# Minibinder design against ribosomal protein uL5

This site asks a helical binder to cover the face of a β-sheet, where glycines and small hydrophobic side chains lie among polar groups, while also accommodating nearby arginine and lysine. The target is large ribosomal subunit protein uL5 from Candidatus Peregrinibacteria, and the binder is a 63-residue minibinder. All structures and binding outcomes here were computed, not measured.

Target sequence: MKKYESLHDRLRGPIAEALKKELKVTNIHALPRIEKVTVNVGINRSKMDSKESHEYVAQCLSKITGQKAVLTHSRKAISNFKIREGLVVGAVVTLHGRRMEEFLDRFLSYILPRIRDFRGVTPKLDGHGNYAIGLKDHSIFPEVPAPEANKIFGVQVQITTNAKADEPAFALLKHMGVPFRLARAAKTSSSKS

Starting design: GKEEIRRLEEEKSELVRFMLQFQFMIEISEDEEDLKFYREQLKGARKEFKEVMRQLKEAYANN

Modelled complex:
């Protein structure tokens, strides 16, 4: 029995076939695809407002993704008295191509299942075919340096698709193995009281 | 032109990222000053996003 091991191969084989059937599309070029994955960290200003903390966050994100992270800065709109423009607010890595697919493969098959009491993720996209998953504790990723208790931070994984609507994007994400939390109760009528 | 649309689309993408980031930070933050900061950031990003969308609509209509 031949087995598709990587997400890369599955996207071009069994996932593509399943999408053709579900979306009733014959042209493979009309199928939804992942354009990029953005791994994003917001910095907790009350706990992590030092240069060393910012570097730690960036280092962790770089190890998590295998690509050098870039610090992000606040936008100008917060320019009131005590808050200076250009404050570090987080770190980001944007992944494309093979590196993106390898990260997603690992994220979906290894990282998410490690979440304690994990019940799936909310099946709500942004209306434009994009999806984000937030993790409260970056240490779920085994690559990171051991954190001190006050250096735990959240990580958000944003998946951008080329779909213009949520339905085709949802189908793609479902077949990729995103563990959506599905509502089942409304269809159950086992008691007709 | 086409270059203007591409630049605006990149700005849109960055603003979406920021809005998602700030929304997430609001959900997980417990400190009131952090919450105030992220809520202000989100409000500003939403305002900028509306303006970028307006400019994109105009740019597409002109091309």
């Amino acid at each position: 029995m031949k087995k598709y091991e990587s997400l890369h191969d599955r996207l071009r084989g069994p996932i593509a076939e399943a999408l053709k059937k579900e979306l009733k599309v014959t042209n493979i070029h009309a199928l939804p695809r992942i354009e990029k994955v953005t791994v994003n960290v917001g910095i907790n200003r009350s706990k992590m407002d030092s240069k060393e903390s910012h570097e730690y966050v960036a280092q962790c994100l770089s190890k998590i993704t295998g690509q050098k992270a870039v610090l992000t800065h606040s936008r100008k709109a917060i320019s009131n008295f005590k808050i200076r423009e250009g404050l570090v607010v987080g770190a980001v890595v944007t992944l494309h191509g093979r590196r993106m697919e390898e990260f997603l493969d690992r994220f979906l098959s290894y990282i998410l299942p490690r979440i304690r009491d994990f019940r799936g993720v909310t099946p709500k996209l942004d209306g434009h075919g994009n999806y984000a998953i937030g993790l409260k504790d970056h240490s779920i990723f085994p690559e990171v340096p051991a954190p001190e208790a006050n250096k735990i931070f959240g990580v958000q994984v944003q998946i951008t698709t080329n779909a213009k609507a949520d339905e085709p994007a949802f189908a793609l994400l479902k077949h990729m193995g995103v563990p959506f939390r599905l509502a089942r109760a409304a269809k159950t009528s086992s008691s007709k009281s | 032109g086409k270059e203007e649309i591409r630049r605006l689309e990149e700005e849109k993408s960055e603003l979406v990222r920021f809005m998602l980031q700030f929304q997430f930070m609001i959900e997980i933050s417990e400190d009131e000053e952090d919450l105030k900061f992220y809520r202000e950031q989100l409000k500003g990003a939403r305002k900028e996003f509306k303006e970028v969308m307006r400019q994109l609509k105009e740019a597409y209509a002109n091309n």

Mutations always refer to the binder. Each candidate was built from and compared with the working design, the best up to that point.

(1) With E11Q, Q21Y, F22D and F37D, the modelled interaction became far weaker. No reliable pose emerged. Both phenylalanines had rested on target Val89, so aspartates probably put charge against a nonpolar surface. Glu11's salt bridge and Gln21's backbone hydrogen bond were also at stake.

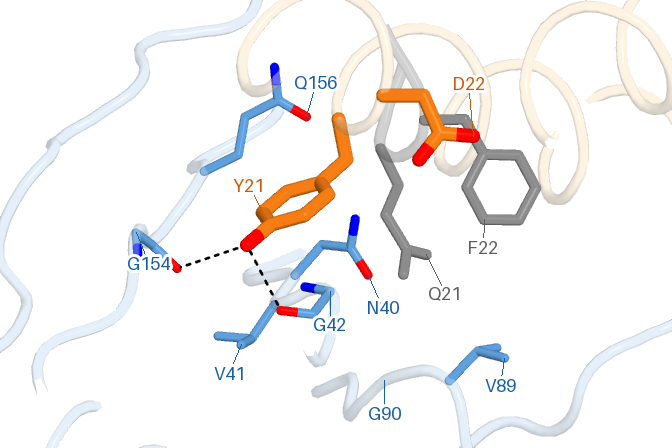
Q21Y and F22D near target Asn40, Gly42 and Val89, with old side chains gray, new ones orange and target residues blue. These views use one predicted model apiece and draw its polar contacts as dashes; only those that persist from model to model count as bonds in the text.

(2) The candidate carrying F24N and D34L was predicted to bind far worse. Its placement was uncertain. Binder Phe24 had covered target Gly134, Leu135 and Gly154 to Gln156, a patch probably too broad for asparagine. Leucine could not reproduce Asp34's side-chain hydrogen bonding at target Ser46.

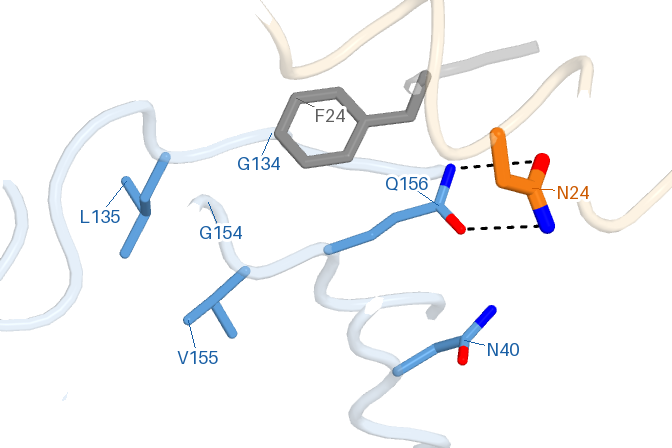
F24N beside target Gly134, Leu135, Gly154 and Gln156.

(3) E11G, E14A, F37I and E48K together underperformed badly in silico. The complex could not be modelled confidently. Three binder glutamates near target Arg75 were gone, two of them salt-bridge partners, and the new lysine may have repelled it. Isoleucine also offered less surface than Phe37 had presented to target Arg45, Ile78 and Val89.

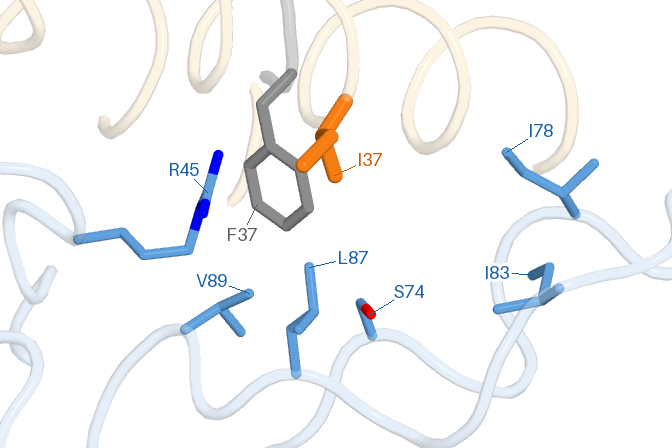
F37I among target Arg45, Ile78 and Val89.

(4) E11D, M25L, D34N and E40I gave a candidate inferior by the score. The shorter Asp11 lost the salt bridge to target Arg75, and Asn34 exchanged hydrogen bonds with target Ser46 for one with Arg45. Leu25 still covered target Gly42, while position 40 made no lasting contact either way. Binder Gln21 also switched its hydrogen bond from target Val89 to Thr72. The lost polar contacts plausibly outweighed the new ones.

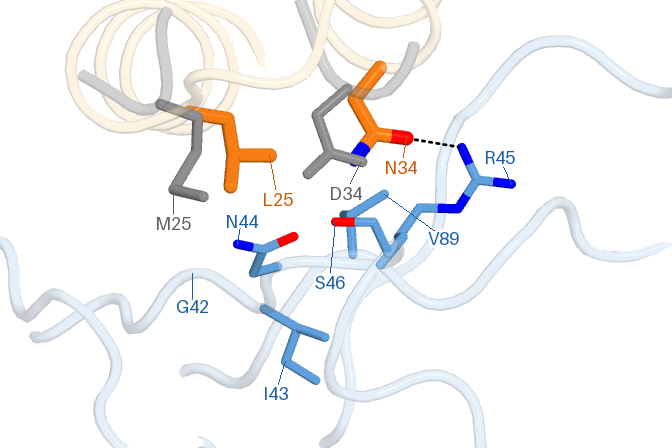
D34N and M25L near target Gly42, Arg45 and Ser46.

(5) After L20E, F24Q, Y38I and G44Y, predicted binding was much worse. No dependable pose was found. Binder Leu20 and Phe24 had lain against the target's sheet, where polar replacements would likely be costly to bury. Isoleucine also lacked the hydroxyl for Tyr38's hydrogen bond to the backbone of target Ile43.

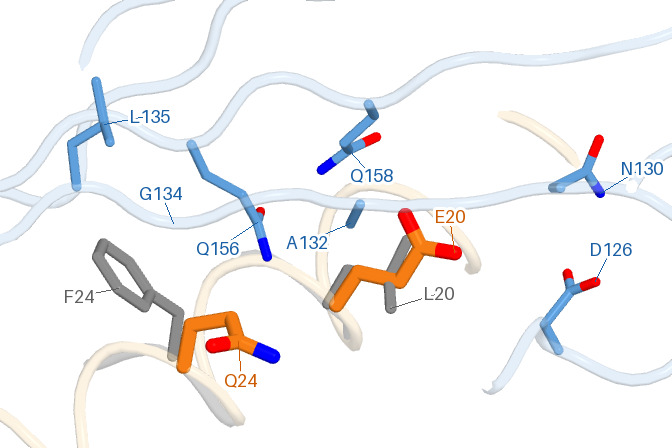
F24Q and L20E, laid onto the earlier design's pose, near target Gly134, Gln156 and Gln158.

(6) L20F, D31P, Y38F and Q41E strengthened the modelled interaction, and all four entered the working design. Phe20 kept leucine's contact with target Gln158 and its backbone hydrogen bond with Gln156, while extending over Asp126, Asn130, Tyr131 and Ala132. The other three mutations gave up contacts with target Ser46, Ile43 and Ile78, respectively. The ring's wider coverage was the likeliest benefit, although it was not tested alone.

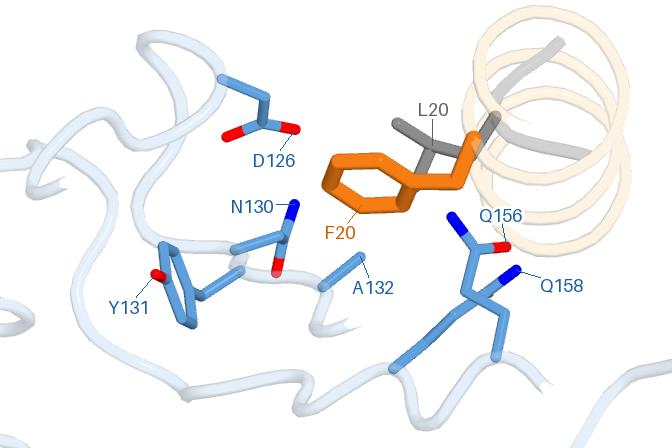
L20F beside target Asp126, Asn130, Tyr131 and Ala132.

(7) A candidate with R17D and F24L was far inferior by the score. It had no trustworthy pose. Binder Arg17 had lain along target Thr38 and Gln158, which a short, charged aspartate might cover poorly. Leucine kept position 24 hydrophobic but lacked the flat ring that had spanned target Gly134 and Gly154.

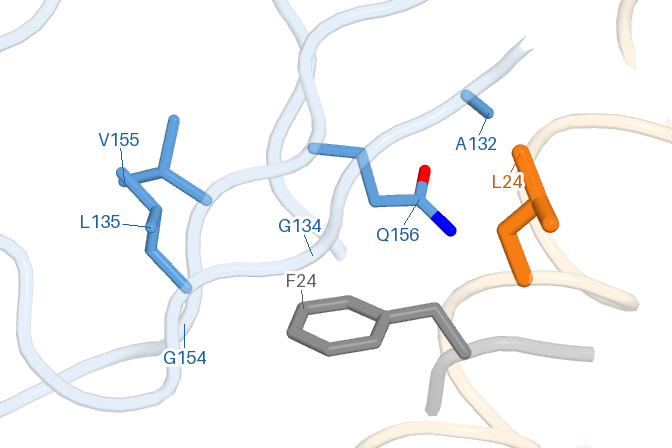
F24L near target Gly134, Leu135 and Gly154.

(8) F20L and F37Q left predicted binding about the same, and neither was kept. Leu20 retained only the contacts with target Gln156 and Gln158, and Gln37 merely grazed target Arg45, Arg84 and Val89. These reduced contacts did not explain the even result, which cautioned against treating either ring as essential.

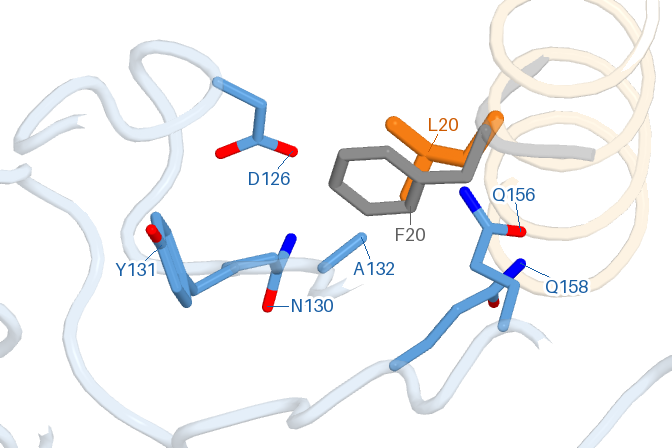
F20L near target Ala132, Gln156 and Gln158.

(9) The pair R17M and P31D outperformed the working design in silico and was carried forward. Met17 lost arginine's contact with target Thr38 but kept the packing and backbone hydrogen bond at Gln158. The restored Asp31 again rested on target Ser46. Elsewhere, binder Glu14 gained a salt bridge to target Arg75, Phe18 reached Thr72, and Gln21 moved its hydrogen bond from the backbone of Val89 to that of Val41. The helix may have seated better, though neither mutation could be credited separately.

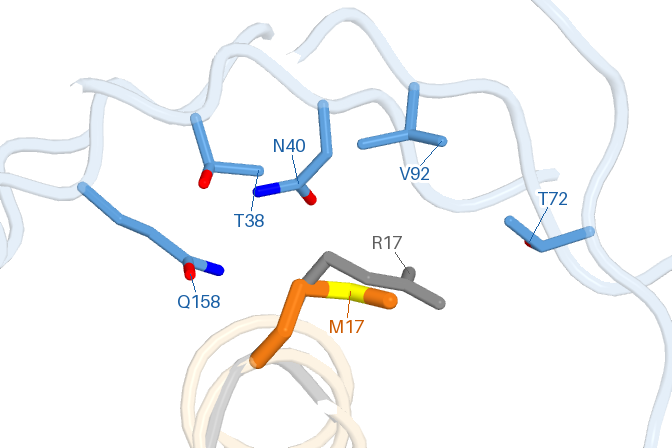
R17M near target Thr38 and Gln158.

(10) The modelled interaction weakened sharply with F20Y, Q21N, E41D and G44I. No convincing pose remained. In the working design, Gln21 hydrogen-bonded to target Asn40 and Val41, and Glu41 to target Ser74 while lying against Lys76. Shortening both side chains may have put those partners out of reach, and the added bulk at positions 20 and 44 may have fitted poorly.

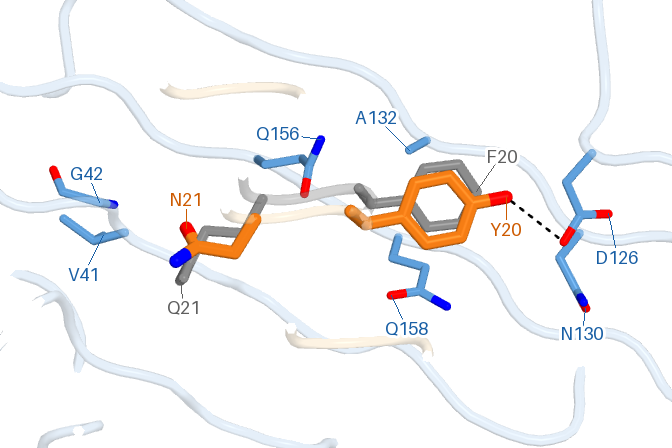
F20Y and Q21N near target Val41, Gly42, Ala132 and Gln156.

(11) Combining F18H with F20L gave a design predicted to bind far worse. Phe18 had packed against target Thr72 and Arg75, whereas His18 only brushed Thr72. Leu20 again covered less of the sheet. Because F20L had been tolerated in candidate 8, the smaller, more polar histidine was the stronger suspect, although the backgrounds differed.

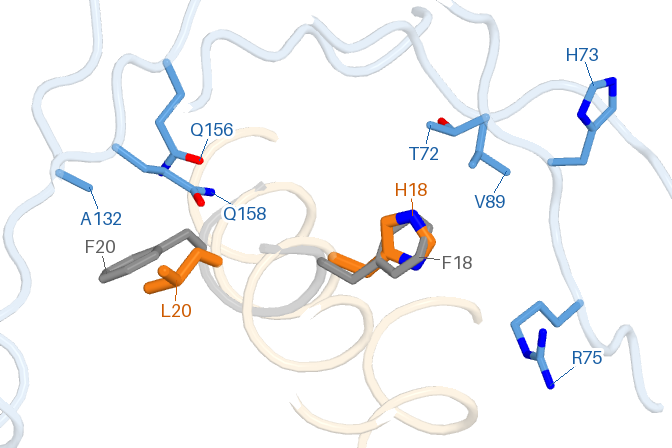
F20L and F18H near target Thr72, Arg75, Ala132 and Gln158.

(12) F18Y, F20V, G44Y and F49L underperformed by a wide margin in silico. Both tyrosines packed against target Arg75 and hydrogen-bonded to its backbone, but binder Glu14's salt bridge to it disappeared. Val20 kept only its backbone hydrogen bond, and Leu49 lost touch with target His128. Binder Gln21's bond to target Asn40 and Asp31's contact with Ser46 also went. The additions apparently could not offset these losses.

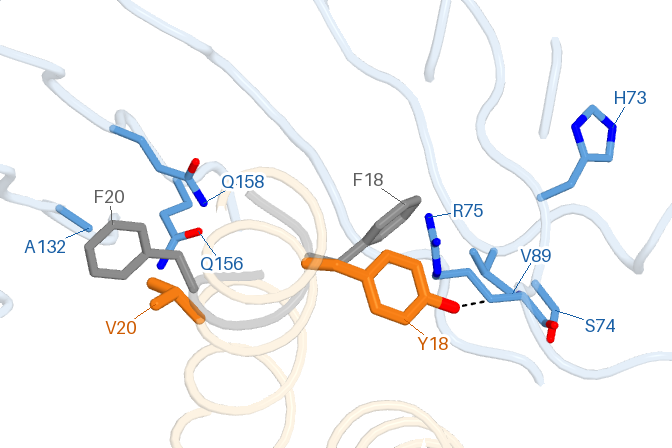
F20V and F18Y near target Arg75, Ala132 and Gln156.

(13) By the score, the candidate with E11V, M17L, F18M and F22L was greatly inferior. Its pose was unresolved. Valine could not form Glu11's salt bridge with target Arg75, and the rings that had met target Thr72, Arg75 and Val89 were gone. Hydrophobic character alone seemed insufficient, though no single cause stood out.

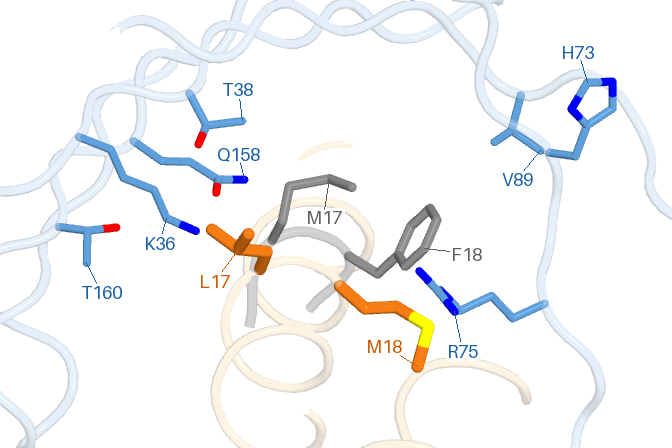
M17L and F18M near target Thr38, Arg75 and Gln158.

(14) S13M, L15Y, F20N and F24T made the modelled interaction much weaker. The binder could not be placed reliably. Small polar residues replaced both rings on the target's sheet, probably leaving it poorly covered, and position 13 lost the hydroxyl that had bonded to target Lys36.

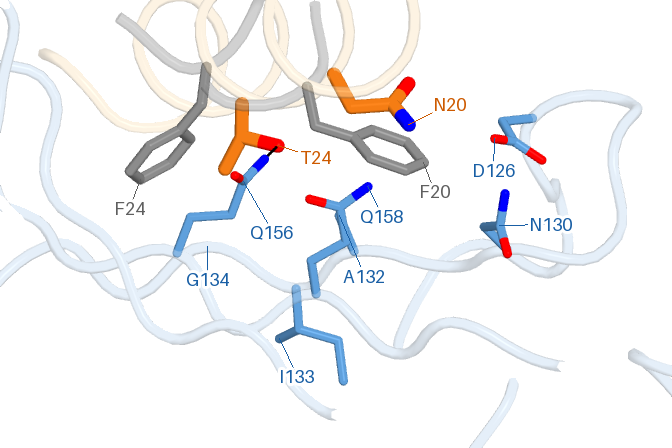
F20N and F24T near target Asn130, Ala132, Gly134 and Gln156.

(15) With S13D, F22L, F37V and E41M, the design was predicted to bind far worse. Its binding arrangement was uncertain. Shrinking binder Phe22 and Phe37 probably loosened the packing around target Val89, while methionine was a poor substitute for Glu41's hydrogen bond to target Ser74.

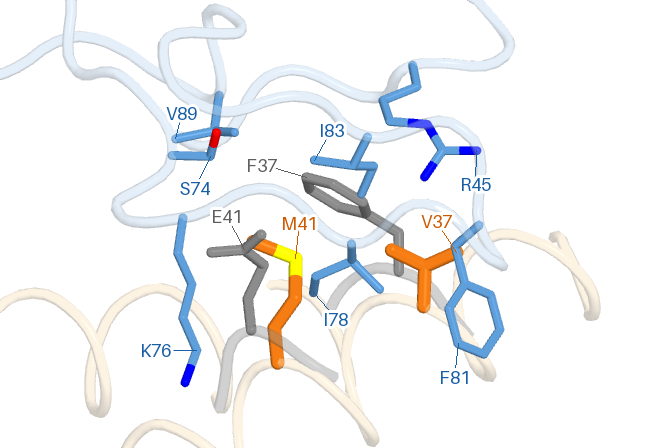
E41M and F37V near target Ser74, Lys76 and Val89.

Candidate 9 was the best overall. It carried R17M, L20F, Y38F and Q41E, had a confidently modelled interface and was predicted to bind far better than the starting design.

Final design: GKEEIRRLEEEKSELVMFMFQFQFMIEISEDEEDLKFFREELKGARKEFKEVMRQLKEAYANN

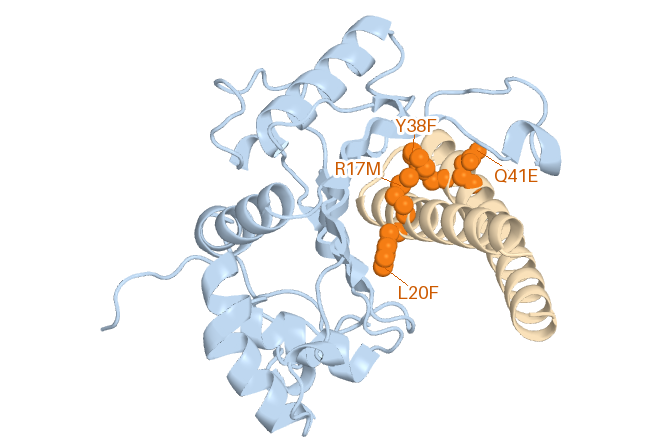
The final complex, with the target pale blue, the binder pale orange and side chains that differ from the start as orange spheres.

For this target, the predictions favor a first helix with broad nonpolar side chains: Phe24 over target Gly134 and Gly154, Phe18 against Thr72 and Arg75, and Phe22 on Val89. Binder Met17 beside target Gln158, Phe20 over Ala132 and Phe37 on Val89 complete the packing, although losing the last two rings together was tolerated once.

They also favor polar groups with enough reach: binder Gln21 for target Asn40 and Val41, glutamates at 11, 14 and 48 around Arg75, Glu41 by Ser74 and Lys76, and Asp31 and Asp34 at Ser46. The models argue against replacing Phe18, Phe22 or Phe24, burying acids on the sheet, and removing or shortening the acids near target Arg75. Since every candidate combined mutations, these preferences are inferences.